Swapping residues in a nanobody against an ArsR family regulator

The target is an ArsR family transcriptional regulator from Papillibacter cinnamivorans: MLEDKHVYEDKAELLKAIGHPVRLCIVQRIMEKGSSNVSGIETCIPSSQSSISQHLTRLKAAGIVRGVRVGNEIHYEICNDEIVPIIKAIFESKGAVFIEGGHDDD

The starting binder is a nanobody (VHH): QVQLVESGGGLVQPGGSLRLSCAASGFTFSSFNMNWYRQVPGQGLEWVTSISKYELPTYADSVKGRFTVSRDNPKSTVSLQMNSLKPEDTGVYYCMAWRLGDRPTEHWGQGTQVTVSS

Co-folded model of the target and the binder:
């Protein structure tokens, strides 16, 4: 089925966009708060503001977050419905990776 | 007509439990982040807990481990289970709904009294 290739490519790009410790943290923090500006995220993982801003730019380009101006600040919220259940599954698993990587060849 | 109505408050002894409920109407509940605040006698409003529209809870340090927030989007309700209550938890508890959207929106309930006393 040729149509299936685009689905896998789209899913892979989504996973690549969150496949970084800082970006996972950013997304989780936004999900917890409902939205957040840059300074609200800086306490998530030791990272410079410029690094956080670069990661937000990457997430925005991937269609995962959007910025909304509120007064003098930009607040970010999730704008991709697919990412929410994925993040929940990642952080709600408990030893689910078959204990350790005996099966997980990577 | 937007409405948030809290219920479940009352008088309880220290160590006891209460469950607060907040019923929402007049807006798309599932698109809002929900909060509980309390007004302690002689002090301003204090944030207690939140549960985002993504259903992820957060708690103030003073209630973590004792309080549990949950939401039921089909029923448009948010609940606060309060266990191991202390006199310091006494206050008026308010439900608050907010969302960012194109135009930030905030709705408040009228409050329900919780009194923890012997």
């Amino acid at each position: 089925m040729l149509e299936d290739k685009h689905v896998y490519e789209d899913k892979a790009e989504l996973l690549k966009a969150i496949g970084h410790p800082v970006r996972l943290c950013i997304v989780q923090r936004i999900m917890e708060k409902g939205s957040s500006n840059v300074s609200g995220i800086e306490t998530c993982i030791p990272s410079s503001q410029s690094s956080i801003s670069q990661h937000l730019t990457r997430l925005k380009a991937a269609g995962i977050v959007r910025g909304v101006r509120v007064g003098n600040e930009i607040h970010y919220e999730i704008c991709n419905d697919e990412i929410v259940p994925i993040i929940k599954a990642i952080f709600e698993s408990k030893g689910a990776v078959f204990i350790e990587g005996g099966h997980d060849d990577d | 007509q937007v409405q948030l109505v809290e219920s479940g408050g009352g008088l309880v002894q220290p160590g006891g439990s209460l469950r607060l409920s907040c019923a929402a109407s007049g807006f798309t509940f599932s698109s809002f982040n929900m909060n509980w605040y309390r007004q302690v006698p002689g002090q301003g409003l204090e944030w207690v807990t939140s549960i985002s529209k993504y259903e992820l809870p957060t708690y103030a340090d003073s209630v973590k481990g004792r309080f549990t927030v949950s939401r039921d989007n089909p029923k448009s309700t948010v609940s606060l289970q309060m266990n191991s209550l202390k006199p310091e938890d006494t206050g008026v508890y308010y439900c608050m709904a907010w969302r960012l959207g194109d135009r930030p929106t905030e709705h408040w309930g009228q409050g329900t009294q919780v009194t923890v006393s012997s």

Every structure and outcome here is a computed prediction, with no affinity measurement behind it. Residues are numbered sequentially along each chain, not by an antibody scheme.

The site has a helical part, including target Met31, Glu32, Val84 and Lys88, and a strand part, including Val68, Val70, His75, Glu77 and Ile78. Target Gly34 and Ser35 lie in a nearby loop. The nanobody's CDR2 loop covers the helices and reaches Glu77 and Ile78, while its CDR3 loop lies over the strands and Ser35. Each mutant is compared with the parent sequence, meaning the best design so far.

Problem: What does S52R do in CDR2?

Solution: It is expected to reduce affinity sharply and is dropped. Binder Ser52 hydrogen-bonds to the backbone of target Met31, whereas the mutant cannot be placed reliably on the target. A long, charged arginine probably lacks room so close to that backbone.

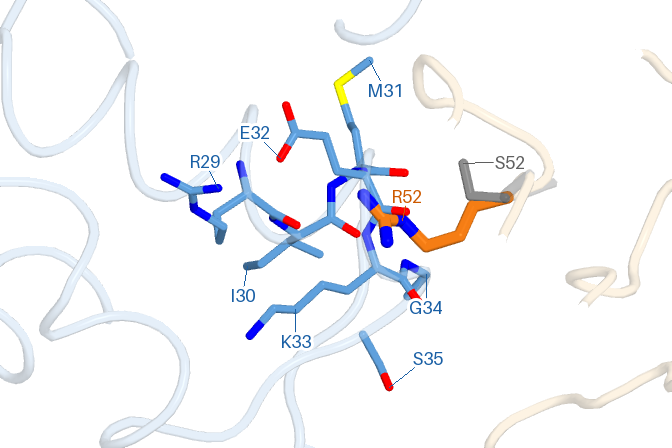
S52R laid onto the parent's pose, with the old side chain gray, the new one orange and target residues, including Met31 and Glu32, blue. These views use one predicted model apiece and draw its polar contacts as dashes; some don't hold up in repeat predictions, and the text doesn't count them.

Problem: How does Y54V, also in CDR2, fare?

Solution: This mutant underperforms badly in silico, so the parent sequence stays. Binder Tyr54 rests against target Met31, Ile78 and Val84, hydrogen-bonds to the Ile78 backbone, and bonds through its own backbone to Lys88. Valine yields no dependable pose, perhaps because it is too short to fill this hydrophobic patch.

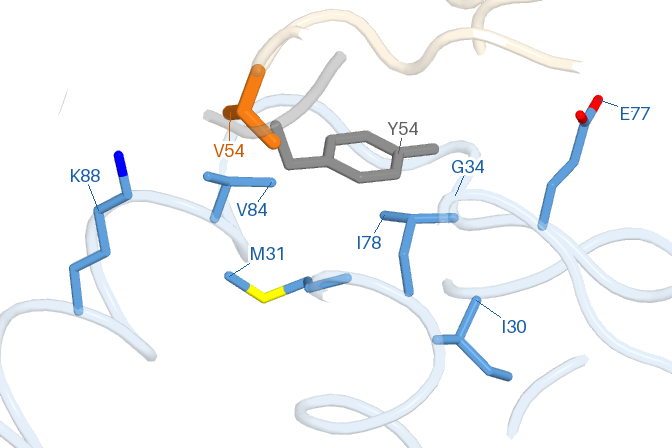
Y54V beside target Met31, Ile78 and Val84.

Problem: What about the slightly larger side chain of Y54I?

Solution: A large drop in affinity is again predicted, and the swap is discarded. The model cannot settle on a binding mode. Isoleucine is hydrophobic but lacks tyrosine's flat ring and hydroxyl, which suggests that hydrophobicity alone is insufficient.

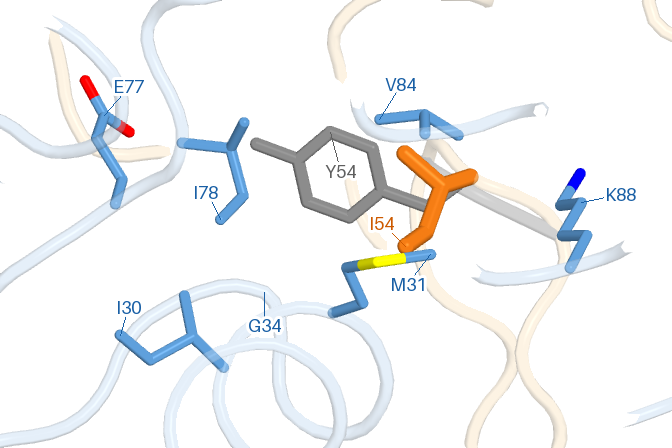
Y54I laid onto the parent's pose near target Met31, Ile78 and Val84.

Problem: What happens when Y54D puts a charge there?

Solution: It falls far behind in silico, so binder Tyr54 stays. No trustworthy pose emerges. Burying a carboxylate against target Met31 and Val84 would probably be costly, although loss of the tyrosine itself could explain all three swaps.

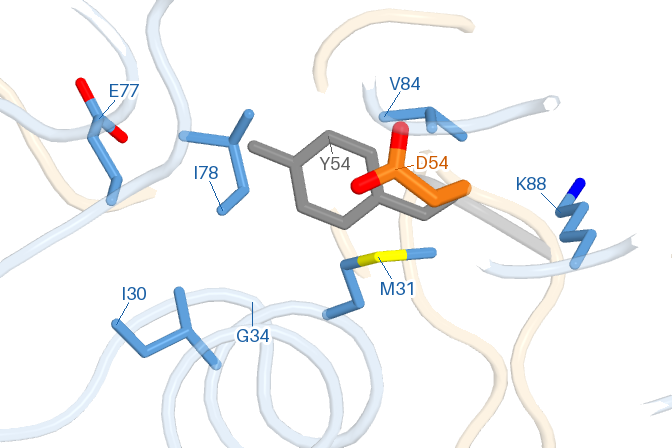
Y54D laid onto the parent's pose near target Met31, Val84 and Lys88.

Problem: What is the effect of D102P in CDR3?

Solution: The swap is expected to enhance affinity, and this mutant becomes the parent sequence. Binder Asp102 only grazes target Arg66; in a shifted pose, Pro102 brushes Val68 and Arg69. Such light contacts do not explain the gain. Proline restricts the backbone and may favor a useful loop shape.

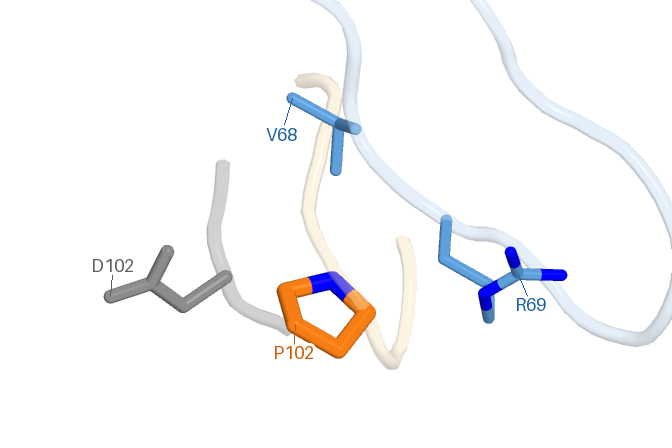
D102P near target Val68 and Arg69, with the old binder laid onto the new pose.

Problem: How do N33T in CDR1 and G101I in CDR3 behave together?

Solution: The pair underperforms heavily in silico and is not kept. In the parent, binder Asn33 lightly touches target Gly34, and binder Gly101 skims Val68 and Val70. Both swaps introduce branching near the backbone, but the mutant's placement is uncertain and neither can be singled out.

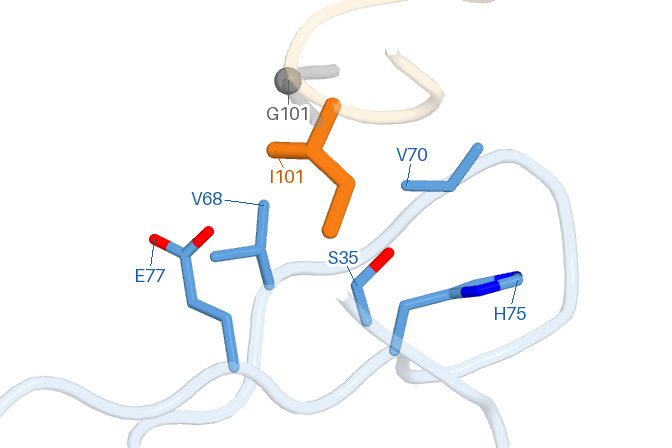
G101I beside target Ser35, Val68, Val70, His75 and Glu77.

Problem: What follows from K53F with T58N, both in CDR2?

Solution: Predicted affinity falls steeply, leaving the parent sequence unchanged. Binder Lys53 forms a salt bridge with target Glu77, and binder Thr58 leans on Glu32. The mutant has no reliable pose. Phenylalanine cannot make that salt bridge, a plausible cost, though the threonine swap may also matter.

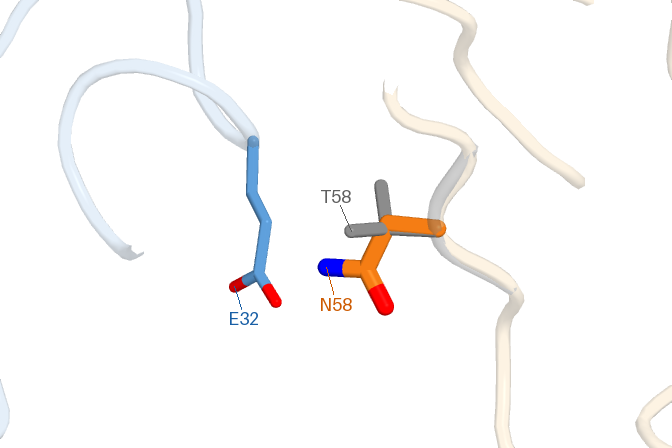
T58N laid onto the parent's pose beside target Glu32.

Problem: What if S52R is combined with P102L in CDR3?

Solution: The combination is expected to reduce affinity greatly and is set aside. It removes both the serine that bonds to target Met31 and the proline near Val68 and Arg69, and no convincing complex results. S52R does similar harm alone, so little can be learned about the leucine.

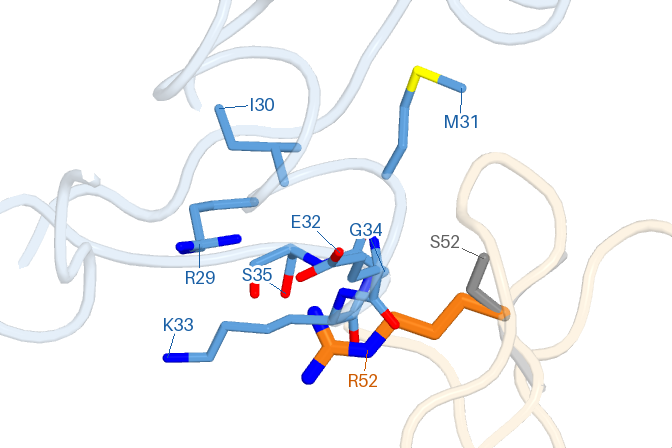
S52R laid onto the parent's pose near target Met31, Glu32 and Gly34.

Problem: Does F32Y in CDR1 change anything?

Solution: Predicted affinity is essentially unchanged, and the parent sequence keeps Phe32. Neither ring makes lasting contact with the target, so the added hydroxyl presumably has no partner there.

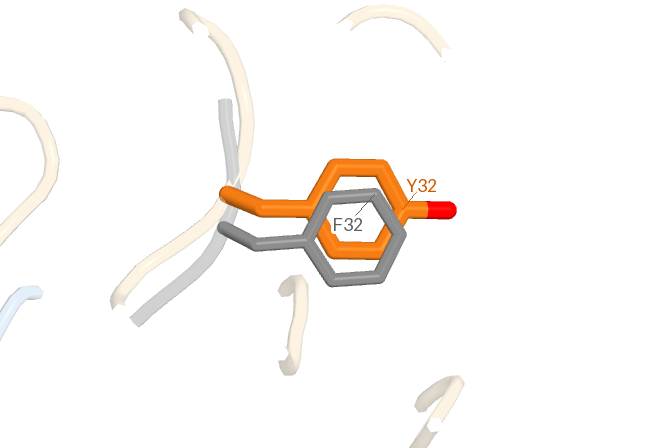
F32Y, with no target residue close enough to be drawn.

Problem: How does CDR3 respond to W98F with P102D?

Solution: The mutant roughly ties in silico and is not adopted. Binder Trp98 lies against target Gly34, whereas the smaller Phe98 only grazes Ser35. As the pose shifts, target Arg66 gains a salt bridge with binder Asp102 and a hydrogen bond with the backbone of binder Gly101. Meanwhile, binder Tyr54 loses its contact with target Gly34 and its bond to the Ile78 backbone. These gains and losses may cancel.

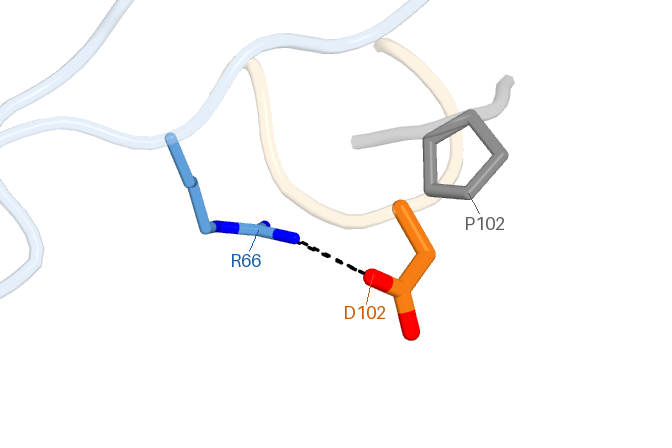
P102D beside target Arg66, with the old binder laid onto the new pose.

Problem: What does G101R do in CDR3?

Solution: It is expected to reduce affinity and is left out. Glycine scarcely reaches target Val68 and Val70, while arginine presses against Arg66, Val68 and Glu77 and forms a salt bridge with Glu77. It also brings its positive charge close to target Arg66, and that repulsion may outweigh the new contacts.

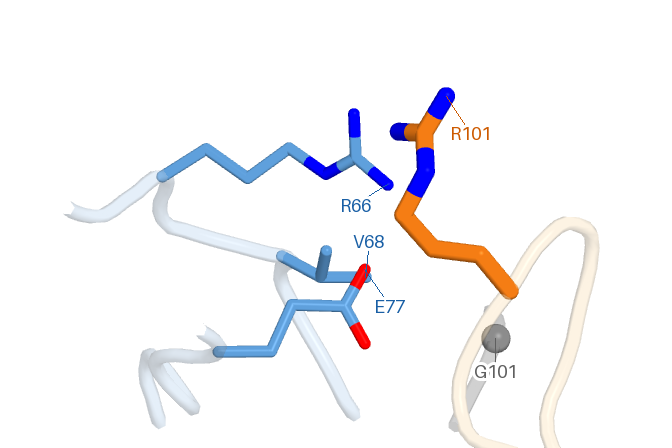
G101R among target Arg66, Val68 and Glu77.

Problem: How does L56N in CDR2 compare with the parent sequence?

Solution: It underperforms by a wide margin in silico and is rejected. Binder Leu56 sits against target Met31, Glu32 and Lys88, but the mutant's position is unresolved. Methionine and the carbon stems of glutamate and lysine offer a nonpolar surface that a small, polar asparagine probably covers poorly.

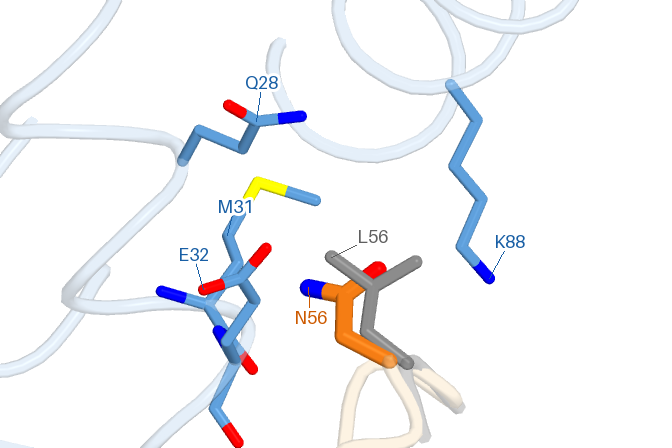
L56N laid onto the parent's pose near target Met31, Glu32 and Lys88.

Problem: What comes of pairing E55Q in CDR2 with P102D in CDR3?

Solution: Much weaker binding is predicted, so neither swap is kept. Binder residue 55 only brushes target Lys88, before and after. Binder Asp102 makes a salt bridge with target Arg66 in place of proline's light contacts, and binder Tyr54 loses its contact with Gly34. Giving up the proline may account for part of the loss, and removing a negative charge near Lys88 may add to it.

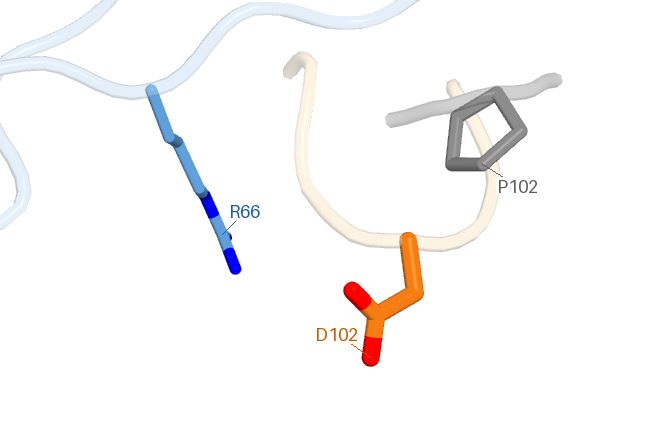
P102D beside target Arg66.

Problem: What if CDR2 exchanges its serine and tyrosine through S52Y and Y54S?

Solution: The exchange is expected to reduce affinity severely, and the parent sequence stands. In the parent, binder Ser52 bonds to target Met31 and binder Tyr54 covers Met31, Gly34, Ile78 and Val84; the mutant has no credible pose. As the single swaps suggest, position 52 may need a small residue and position 54 a large ring.

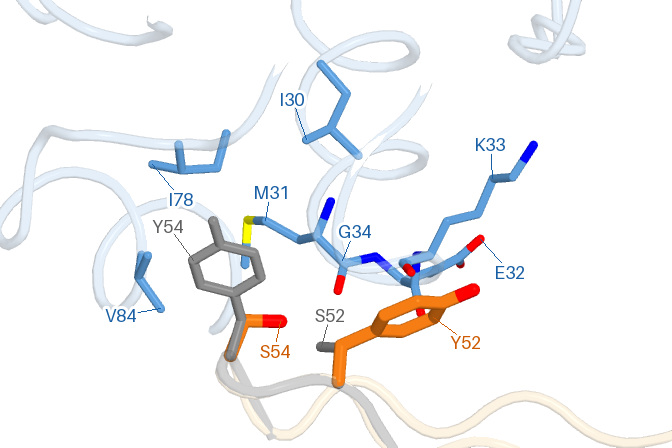
S52Y and Y54S laid onto the parent's pose near target Met31, Gly34, Ile78 and Val84.

Problem: What do L100I and G101I do together in CDR3?

Solution: This mutant outperforms the parent sequence in silico and replaces it. The pose shifts, and binder Ile101 takes over the patch that Leu100 covered: target Ser35, Val68, His75 and Glu77. Binder Ile100 now rests on Val70 and His75. Elsewhere, binder Asn33 gains a hydrogen bond to the backbone of target Lys33, while binder Ser52 and Lys53 settle against target Glu32 and Gly34, respectively.

Two branched hydrophobic side chains plausibly cover the strands better than leucine and glycine. Neither swap earns the credit alone, and the poor result of G101I with N33T suggests that its partner swap matters.

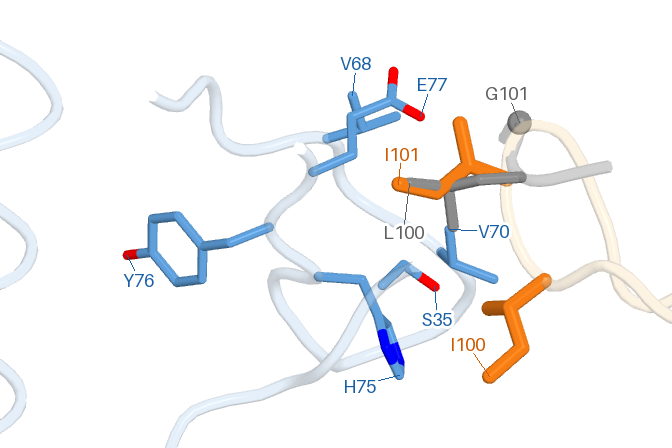
L100I and G101I beside target Ser35, Val68, Val70, His75 and Glu77.

Problem: How does K53Y in CDR2 fare alongside I100S in CDR3?

Solution: Computed affinity drops a long way, and both swaps are discarded. Binder Lys53 touches target Gly34 and pairs with Glu77, while binder Ile100 covers Val70 and His75. The mutant cannot be positioned with confidence. Losing the charge, the hydrophobic cover or both could be responsible.

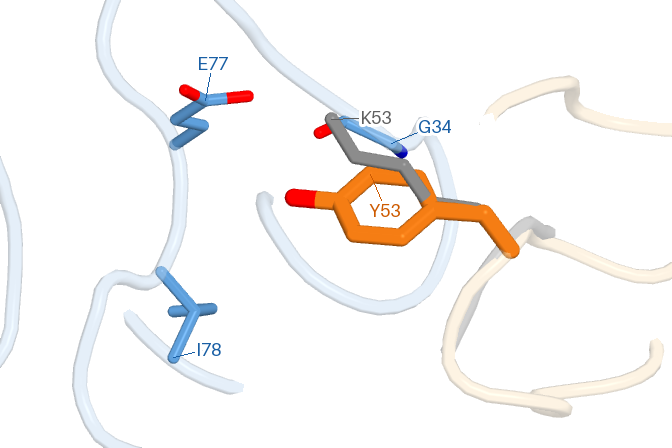
K53Y laid onto the parent's pose near target Gly34, Glu77 and Ile78.

Problem: What results from L56Y in CDR2 with W98Q in CDR3?

Solution: Together they are expected to enhance affinity, and both are carried forward. In this parent, binder Leu56 contacts target Met31 and Glu32. Tyr56 keeps those contacts, reaches Gln28 and Lys88, and hydrogen-bonds to Gln28, although binder Ser52 loses its contact with Glu32. Neither Trp98 nor Gln98 of the binder touches the target steadily. Tyrosine's broad ring and hydroxyl offer a likely explanation, but no mutant separates the two swaps.

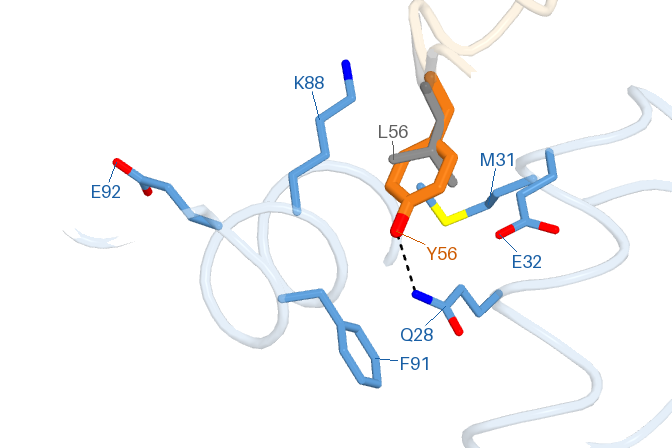
L56Y among target Gln28, Met31, Glu32 and Lys88.

This last mutant is the best design overall. It carries L56Y, W98Q, L100I, G101I and D102P, has a confidently modelled interface, and far outperforms the starting nanobody in silico.

Its sequence is: QVQLVESGGGLVQPGGSLRLSCAASGFTFSSFNMNWYRQVPGQGLEWVTSISKYEYPTYADSVKGRFTVSRDNPKSTVSLQMNSLKPEDTGVYYCMAQRIIPRPTEHWGQGTQVTVSS

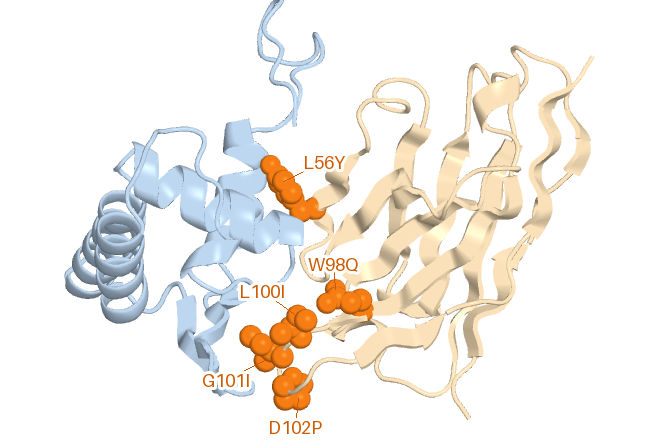
The final complex, with the target pale blue, the binder pale orange and side chains that differ from the start as orange spheres.

Against this target, the predictions favor a binder anchored by CDR2. They favor a small Ser52 bonding to the backbone of target Met31, and Tyr54 spanning Met31, Ile78 and Val84 while bonding to the Gly34 and Ile78 backbones. Position 56 suits a large side chain with a nonpolar face, with tyrosine also reaching target Gln28. Binder Lys53 opposite Glu77, Thr58 against Glu32 and Asn33 at the Lys33 backbone look worth keeping, though that evidence comes only from paired swaps.

In CDR3, the predictions favor isoleucines at 100 and 101 over target Val68, Val70 and His75, followed by proline at 102. They disfavor bulk at binder position 52, small or aliphatic replacements for Tyr54, a short polar residue at 56, and a positive charge at 101 beside target Arg66.